# Designing a minibinder against a bacterial HD domain-containing protein

A helix-borne tyrosine stands out on this target, a bacterial HD domain-containing protein. Our starting minibinder, 68 residues forming two helices joined by a loop, rests its second helix against that ring.

Target: MSGLMKGVLYMDINTQVSESTCNLALLIKAKRIAYKAHEGQTDMSGMPYIEHPLVVSYRCGSIDSKIVGMLHDVIEDTDVSYDDLRAEGFPEHIIEAVRCVTKEDGWDEESYFTRIKANPIAREVKINDLMHNLDEYRVVTPTRHLIEKRVKYRRELAFLQGYSDTL

Starting binder: MIEEKLEKVQKKIKKEQEKAQREYHRDLEKAESLENLDEVTEAIMKKQKKVLKLLKEAKRLKEELKKQ

A model of the two together, with the target as the first chain:
Amino acid sequence: MSGLMKGVLYMDINTQVSESTCNLALLIKAKRIAYKAHEGQTDMSGMPYIEHPLVVSYRCGSIDSKIVGMLHDVIEDTDVSYDDLRAEGFPEHIIEAVRCVTKEDGWDEESYFTRIKANPIAREVKINDLMHNLDEYRVVTPTRHLIEKRVKYRRELAFLQGYSDTL
Amino acid sequence: MIEEKLEKVQKKIKKEQEKAQREYHRDLEKAESLENLDEVTEAIMKKQKKVLKLLKEAKRLKEELKKQ
Repeated sequence: MSGLMKGVLYMDINTQVSESTCNLALLIKAKRIAYKAHEGQTDMSGMPYIEHPLVVSYRCGSIDSKIVGMLHDVIEDTDVSYDDLRAEGFPEHIIEAVRCVTKEDGWDEESYFTRIKANPIAREVKINDLMHNLDEYRVVTPTRHLIEKRVKYRRELAFLQGYSDTL
Repeated sequence: MIEEKLEKVQKKIKKEQEKAQREYHRDLEKAESLENLDEVTEAIMKKQKKVLKLLKEAKRLKEELKKQ
């Protein structure tokens, strides 16, 4: 008891549960948005497309990166806009990370991967995105085009992970 | 006989695809289902491995059929 704010230290557990509940609430909202936005979309194996952002999100290590992982294709592949995400209450650092991983018209590969590498949330999400695309289940028919695509993905992954300074 | 084996594998794949669509629509309609953070995704990853085995078997059977 010594007059020190013991509530602050004990509050770390209770506050982190409250803050985690608030962060979990945003993650659940991100899942709801992604489920609605990707409705009707399928992957190359004929499974619902939502399985991809779910796996990417699951593999990310923070609530922030899990949120961005859930949302990382909604701007690119659906009618959802950045203003829609803002209106739903996502903070600007989340929206910025989603922007970093979104390919826009006229995008340039070097600039795209450079900005991703510079944003810790976007970097983690893109690494897990590439790793999921490299999973054996995502590659059912190894054509020459697909083999070349996998080489490209491995080069991109090495760049983001810091094993290479170039694409 | 290869054609019959291929049809069986393709039916299993379609069954898994239809199950996934039913689970997807259930989760979309009942927001509480999405509060289940990791268990749904872990089940999806296990199912992805199962579907991969079926897709590889279908590919193998299609290649054998071409040799006939």

Nothing here is measured in a lab: structures are predicted, and each outcome is called from the computed interface. Every mutation is in the binder, and each design is built on and compared with the running best, initially the starting binder.

## Design 1: What does Ile44Leu do in helix 2?

Result: It makes a much poorer predicted binder. Ile44 packs against target Glu51, whereas leucine meets target Tyr35 and Leu54. The binder shifts, and its Gln17 leaves the target loop around Ser45. Both side chains are hydrophobic, so shape probably matters here.

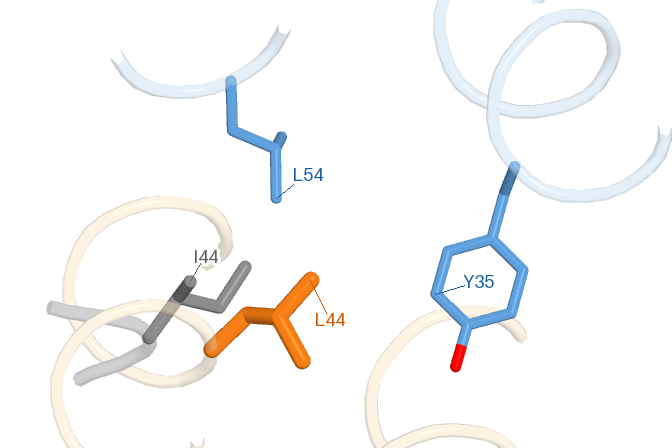
Ile44Leu near target Tyr35 and Leu54, with the old binder overlaid on the new pose (old side chain gray, new orange, target residues blue). Only one of the repeated predictions is pictured each time, with dashes for its possible hydrogen bonds; the text follows the consensus of the predictions, so the two can differ.

## Design 2: How does Leu52Phe fare in helix 2?

Result: It is an equally good predicted binder, and the running best stands. The ring keeps target Tyr137 and trades Glu136 for Val139 and Val140. The pose shifts and binder Tyr24 loses its hydrogen bonds, so gains and losses may cancel.

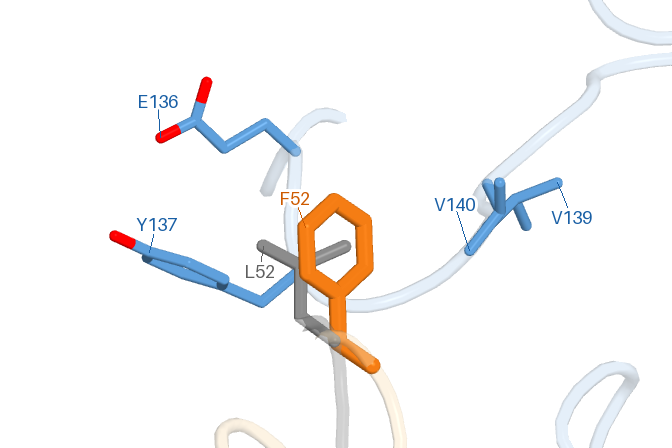
Leu52Phe beside target Glu136, Tyr137, Val139 and Val140.

## Design 3: What follows from Glu42Asp in helix 2?

Result: A much poorer predicted binder emerges. Glu42 packs on target Tyr58 and hydrogen-bonds to it. Aspartate keeps the charge but makes no lasting contact, apparently being one carbon too short.

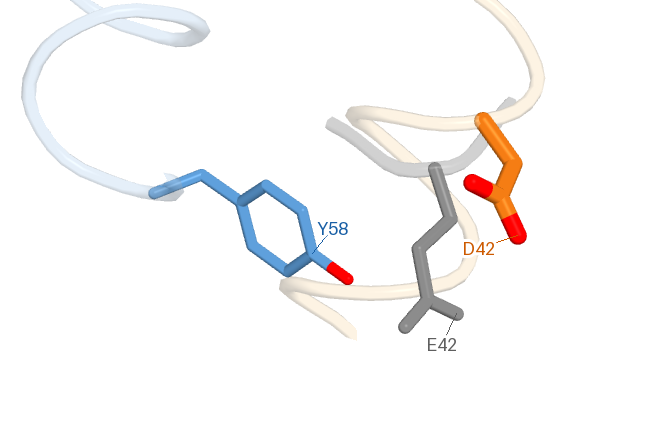
Glu42Asp beside target Tyr58.

## Design 4: What is the effect of Thr41Ile in helix 2?

Result: This is a poorer predicted binder. Thr41 sits against target Leu54, Val55 and Tyr58. Isoleucine loses Val55, and several helix 1 contacts lapse. Despite the hydrophobic surroundings, the extra bulk may disturb the fit.

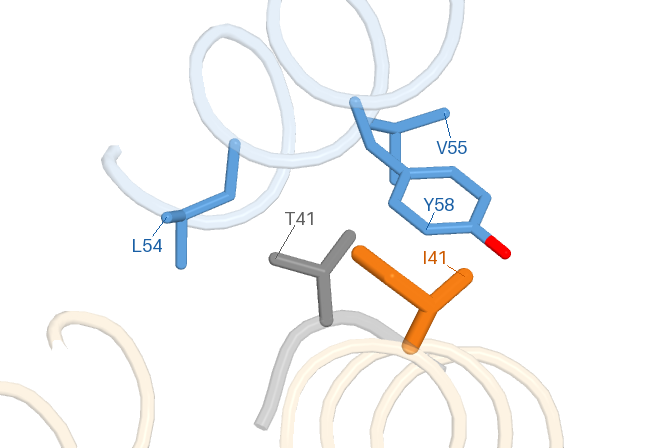
Thr41Ile among target Leu54, Val55 and Tyr58.

## Design 5: How does Met45Phe compare in helix 2?

Result: It too is a poorer predicted binder. Phenylalanine keeps methionine's contact with target Tyr58 and adds Val55, but binder Glu42 stops packing on Tyr58. The rigid ring may gain contact at its neighbour's expense.

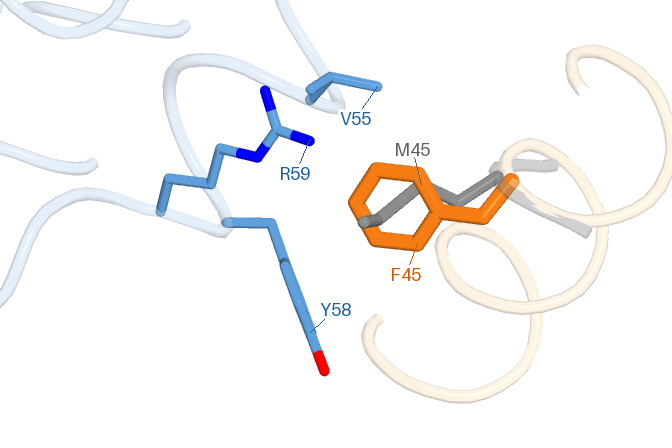
Met45Phe near target Val55, Tyr58 and Arg59.

## Design 6: What does Leu55Gln do in helix 2?

Result: It gives a better predicted binder and becomes the running best. Leucine packs on target Val140. Glutamine instead lies against target Ser45 and hydrogen-bonds to its backbone. An amide suits exposed loop backbone, which plausibly explains the gain.

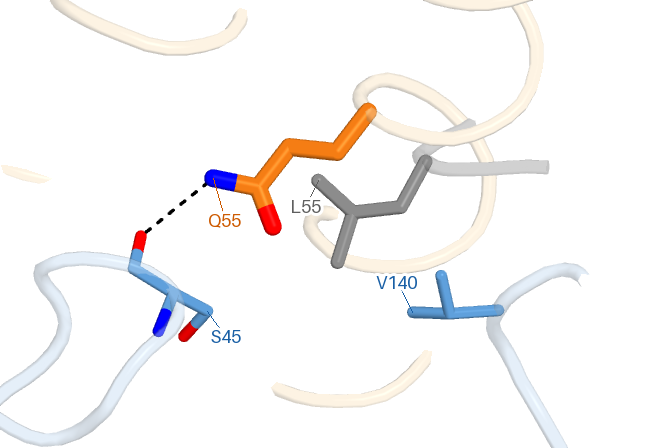
Leu55Gln with target Ser45 and Val140.

## Design 7: How do Thr41Ile/Met45Tyr/Leu52Tyr combine in helix 2?

Result: The combination is a comparable predicted binder and is not kept. Ile41 retains threonine's partners. Tyr45 keeps methionine's packing on target Val55 and adds a hydrogen bond to Arg59. Tyr52 reaches target Tyr137, Val139 and Val140, where leucine made only glancing contact. These additions may offset a cost from Thr41Ile.

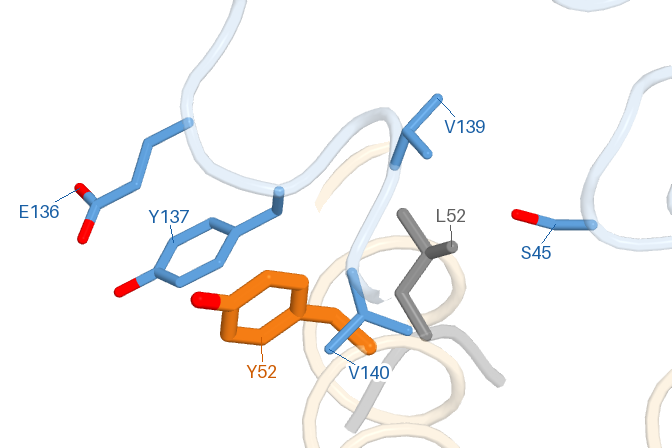
Leu52Tyr near target Ser45, Tyr137, Val139 and Val140.

## Design 8: What happens with Tyr24Ala in helix 1?

Result: The design is a poorer predicted binder. Tyr24 packs against target Tyr35, Glu39, Pro48 and Ile50 and hydrogen-bonds to the Tyr35 backbone. Alanine holds none of these, suggesting that this patch needs a large side chain.

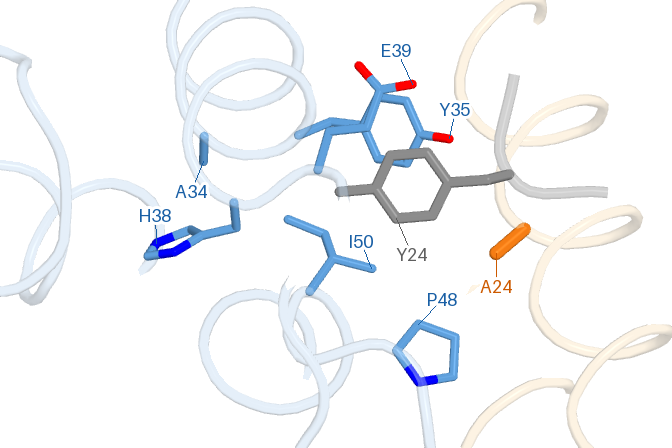
Tyr24Ala near target Tyr35, Glu39, Pro48 and Ile50.

## Design 9: How does Gln17Asp fare in helix 1?

Result: We get a much poorer predicted binder. Gln17 hydrogen-bonds to the backbone of target Ser45 and packs on Gly46 and Met47. Aspartate loses these contacts and the pose shifts, probably because it is shorter and cannot donate a hydrogen bond.

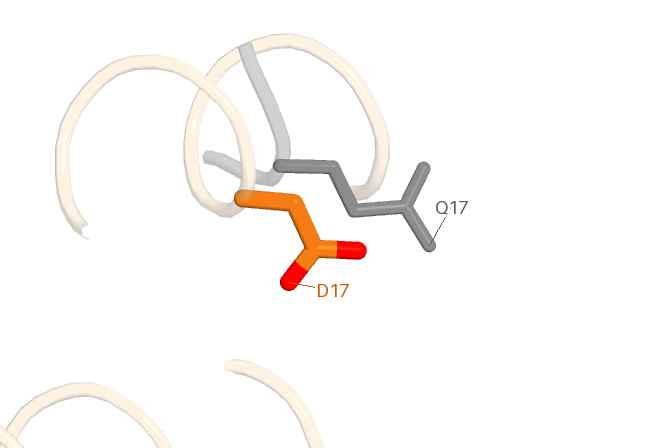
Gln17Asp, with the old binder overlaid on the new pose and no target residue near enough to draw.

## Design 10: What follows from Met45Arg in helix 2?

Result: This is a much poorer predicted binder. Arginine keeps methionine's contact with target Val55 and hydrogen-bonds to Tyr137, but brings its positive charge close to target Arg59. Repulsion likely outweighs the new bond.

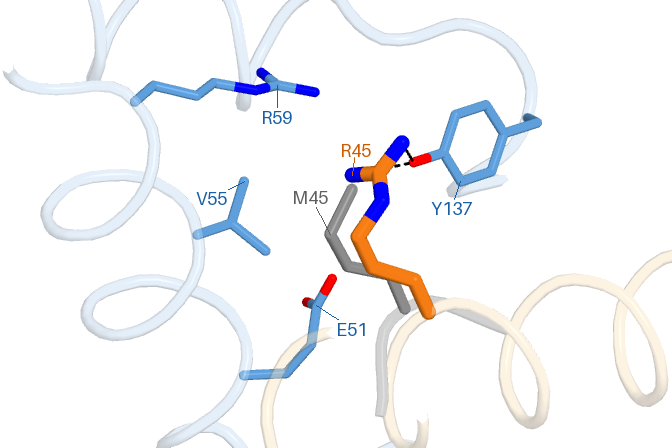
Met45Arg among target Glu51, Val55, Arg59 and Tyr137.

## Design 11: What do Tyr24Trp/His25Lys/Thr41Ile do across both helices?

Result: Together they make a much poorer predicted binder. Tyr24 and Thr41 are established contacts in the running best, while His25 has no regular partner. The variant cannot be placed reliably, so contacts cannot show which mutation is responsible.

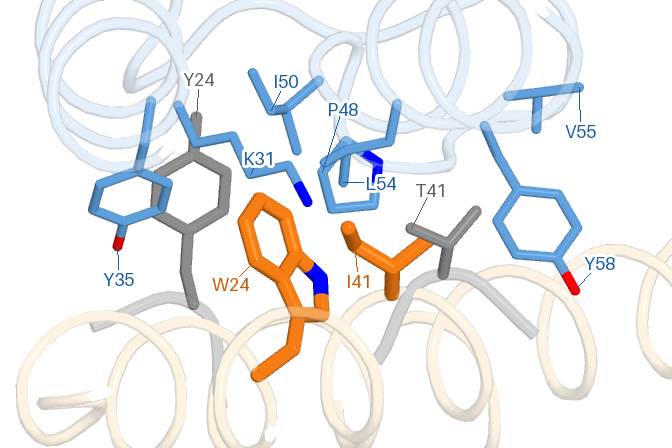
Tyr24Trp and Thr41Ile with target Tyr35, Pro48, Leu54 and Tyr58.

## Design 12: What is the effect of Glu32Lys in the loop?

Result: The charge reversal yields a poorer predicted binder. Glutamate grazes target Ile28 and Arg32, lysine only Ile28, and binder Leu28 loses its backbone hydrogen bond to target Lys31. A positive charge may be unwelcome near Arg32, though such faint contacts explain little.

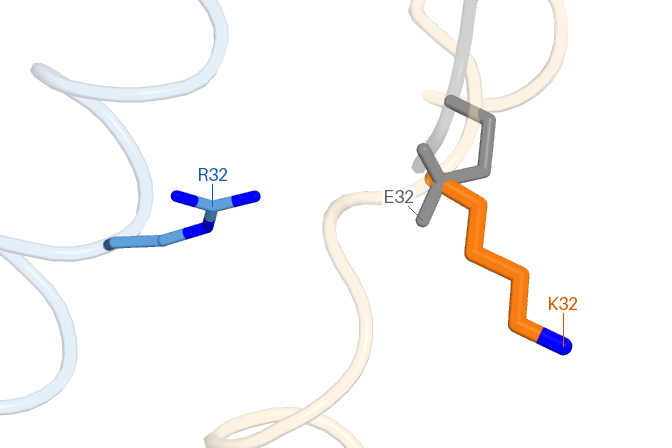
Glu32Lys near target Arg32.

## Design 13: How do Tyr24Trp/Glu32Leu/Thr41Ile fare across the helices and loop?

Result: Here is a much poorer predicted binder, with no dependable pose. The mutations enlarge the side chains facing target Tyr35 and Leu54 and remove the charge near target Arg32. Their effects cannot be separated.

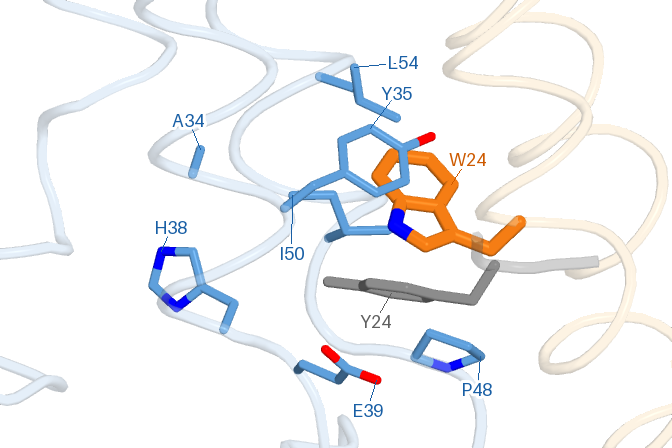
Tyr24Trp near target Tyr35, Pro48 and Ile50, with the variant overlaid on the earlier pose.

## Design 14: What do Tyr24Trp/Lys47Gln/Leu52Ile do across both helices?

Result: They produce a better predicted binder, the new running best. Trp24 gives up tyrosine's backbone hydrogen bond and packs on target Met47, Pro48 and Glu51, while binder His25 settles against target Tyr35. Gln47, like lysine, only brushes target Met47. Ile52 firms up leucine's faint contact with target Val139.

Improved packing is a plausible cause, but no mutation can take sole credit. Tryptophan also appears in designs 11 and 13, so its value may depend on its companions.

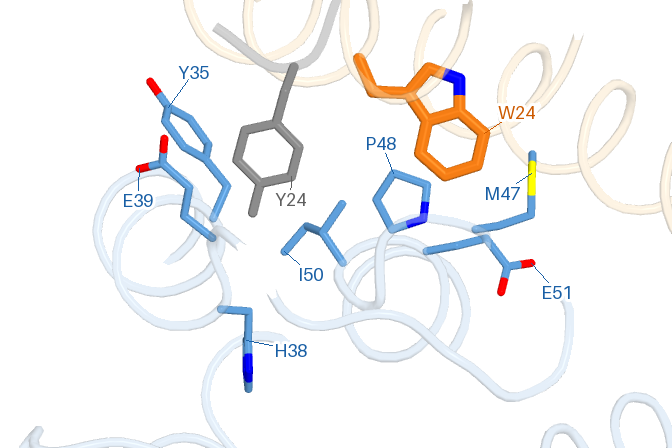
Tyr24Trp among target Tyr35, Met47, Pro48 and Glu51.

## Design 15: How do Leu28Gln/Ala31Met/Glu42Asp combine across the helices and loop?

Result: The outcome is a much poorer predicted binder. Gln28 keeps a backbone hydrogen bond to target Lys31 but loses leucine's packing on Lys31, Ile50 and Leu54. Met31 swaps alanine's backbone bond to Lys31 for packing on Lys31 and Tyr35. Asp42 again loses target Tyr58, which, given design 3, could suffice to explain the drop.

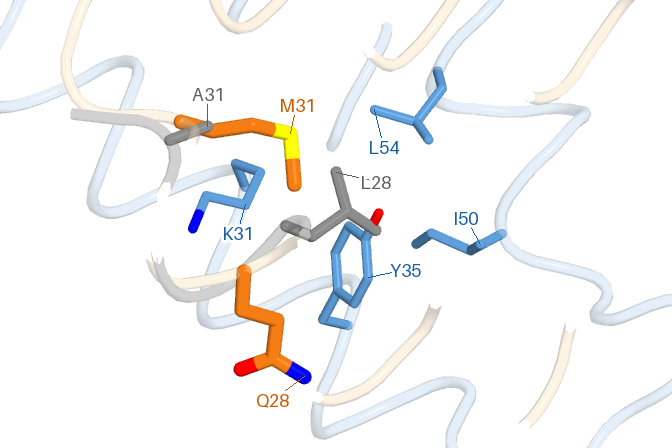
Leu28Gln and Ala31Met near target Lys31, Tyr35, Ile50 and Leu54.

## Design 16: What follows from Glu32Tyr/Asp38Leu/Met45Lys in the loop and helix 2?

Result: This variant is a much poorer predicted binder, and its placement is uncertain. It replaces the peripheral Glu32 along with Asp38 and Met45, which both pack on target Tyr58. Lys45 may repel target Arg59, echoing design 10, but is not tested alone.

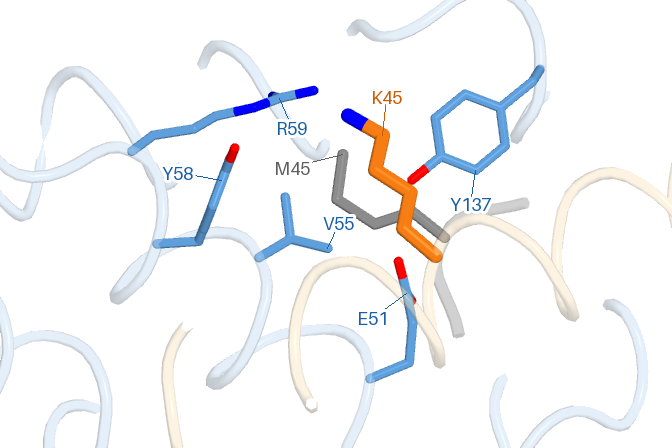
Met45Lys near target Val55, Tyr58 and Arg59.

## Design 17: What do Gln21Asn/Ala31Asn/Ser33Gly do in helix 1 and the loop?

Result: They give a much poorer predicted binder with no trustworthy pose. Gln21 and Ser33 only skim the target, while Ala31 hydrogen-bonds to target Lys31 through the backbone. Asparagine and glycine might reshape the loop, but the contacts leave the cause open.

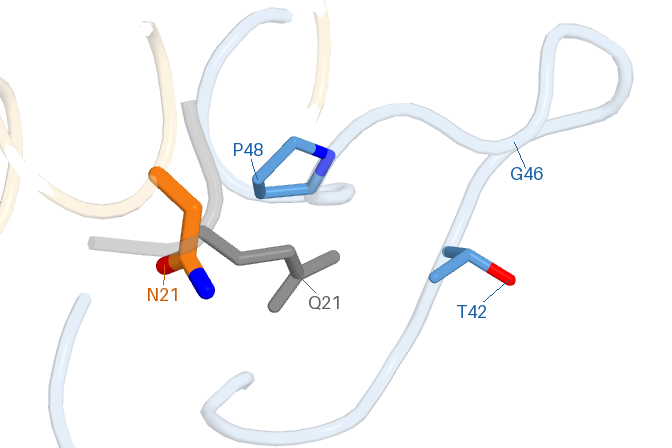
Gln21Asn near target Thr42, Gly46 and Pro48, with the variant overlaid on the earlier pose.

## The overall best

Design 14, carrying Tyr24Trp/Lys47Gln/Leu52Ile/Leu55Gln, is a much better predicted binder than the start, and its interface is modelled with confidence.

Final binder: MIEEKLEKVQKKIKKEQEKAQREWHRDLEKAESLENLDEVTEAIMKQQKKVIKLQKEAKRLKEELKKQ

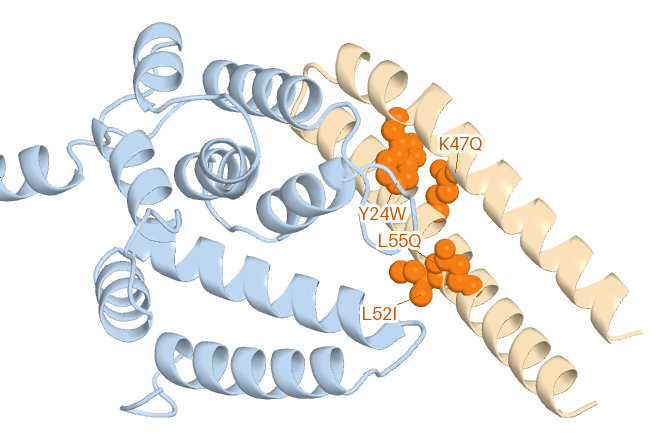
The final complex, target pale blue and binder pale orange, with side chains that differ from the start as orange spheres.

## What this target wants

The predictions favor polar side chains long enough to reach their partners: binder Gln17 and Gln55 for the backbone of target Ser45, and binder Glu42 for target Tyr58.

Between these anchors, they favor close packing. Binder position 24 suits a large aromatic beside target Pro48, and binder Leu28 covers target Ile50 and Leu54. In helix 2, compact Thr41 and flexible Met45 fit against target Tyr58, while Ile44 meets target Glu51. Binder position 52 tolerates several hydrophobic or aromatic side chains near target Val139.

The predictions disfavor aspartate at binder positions 17 and 42, alanine at 24, leucine at 44, and positive charge at 45 or, less clearly, 32. Extra bulk at 41 or 45 brings no predicted gain, even when it adds contacts.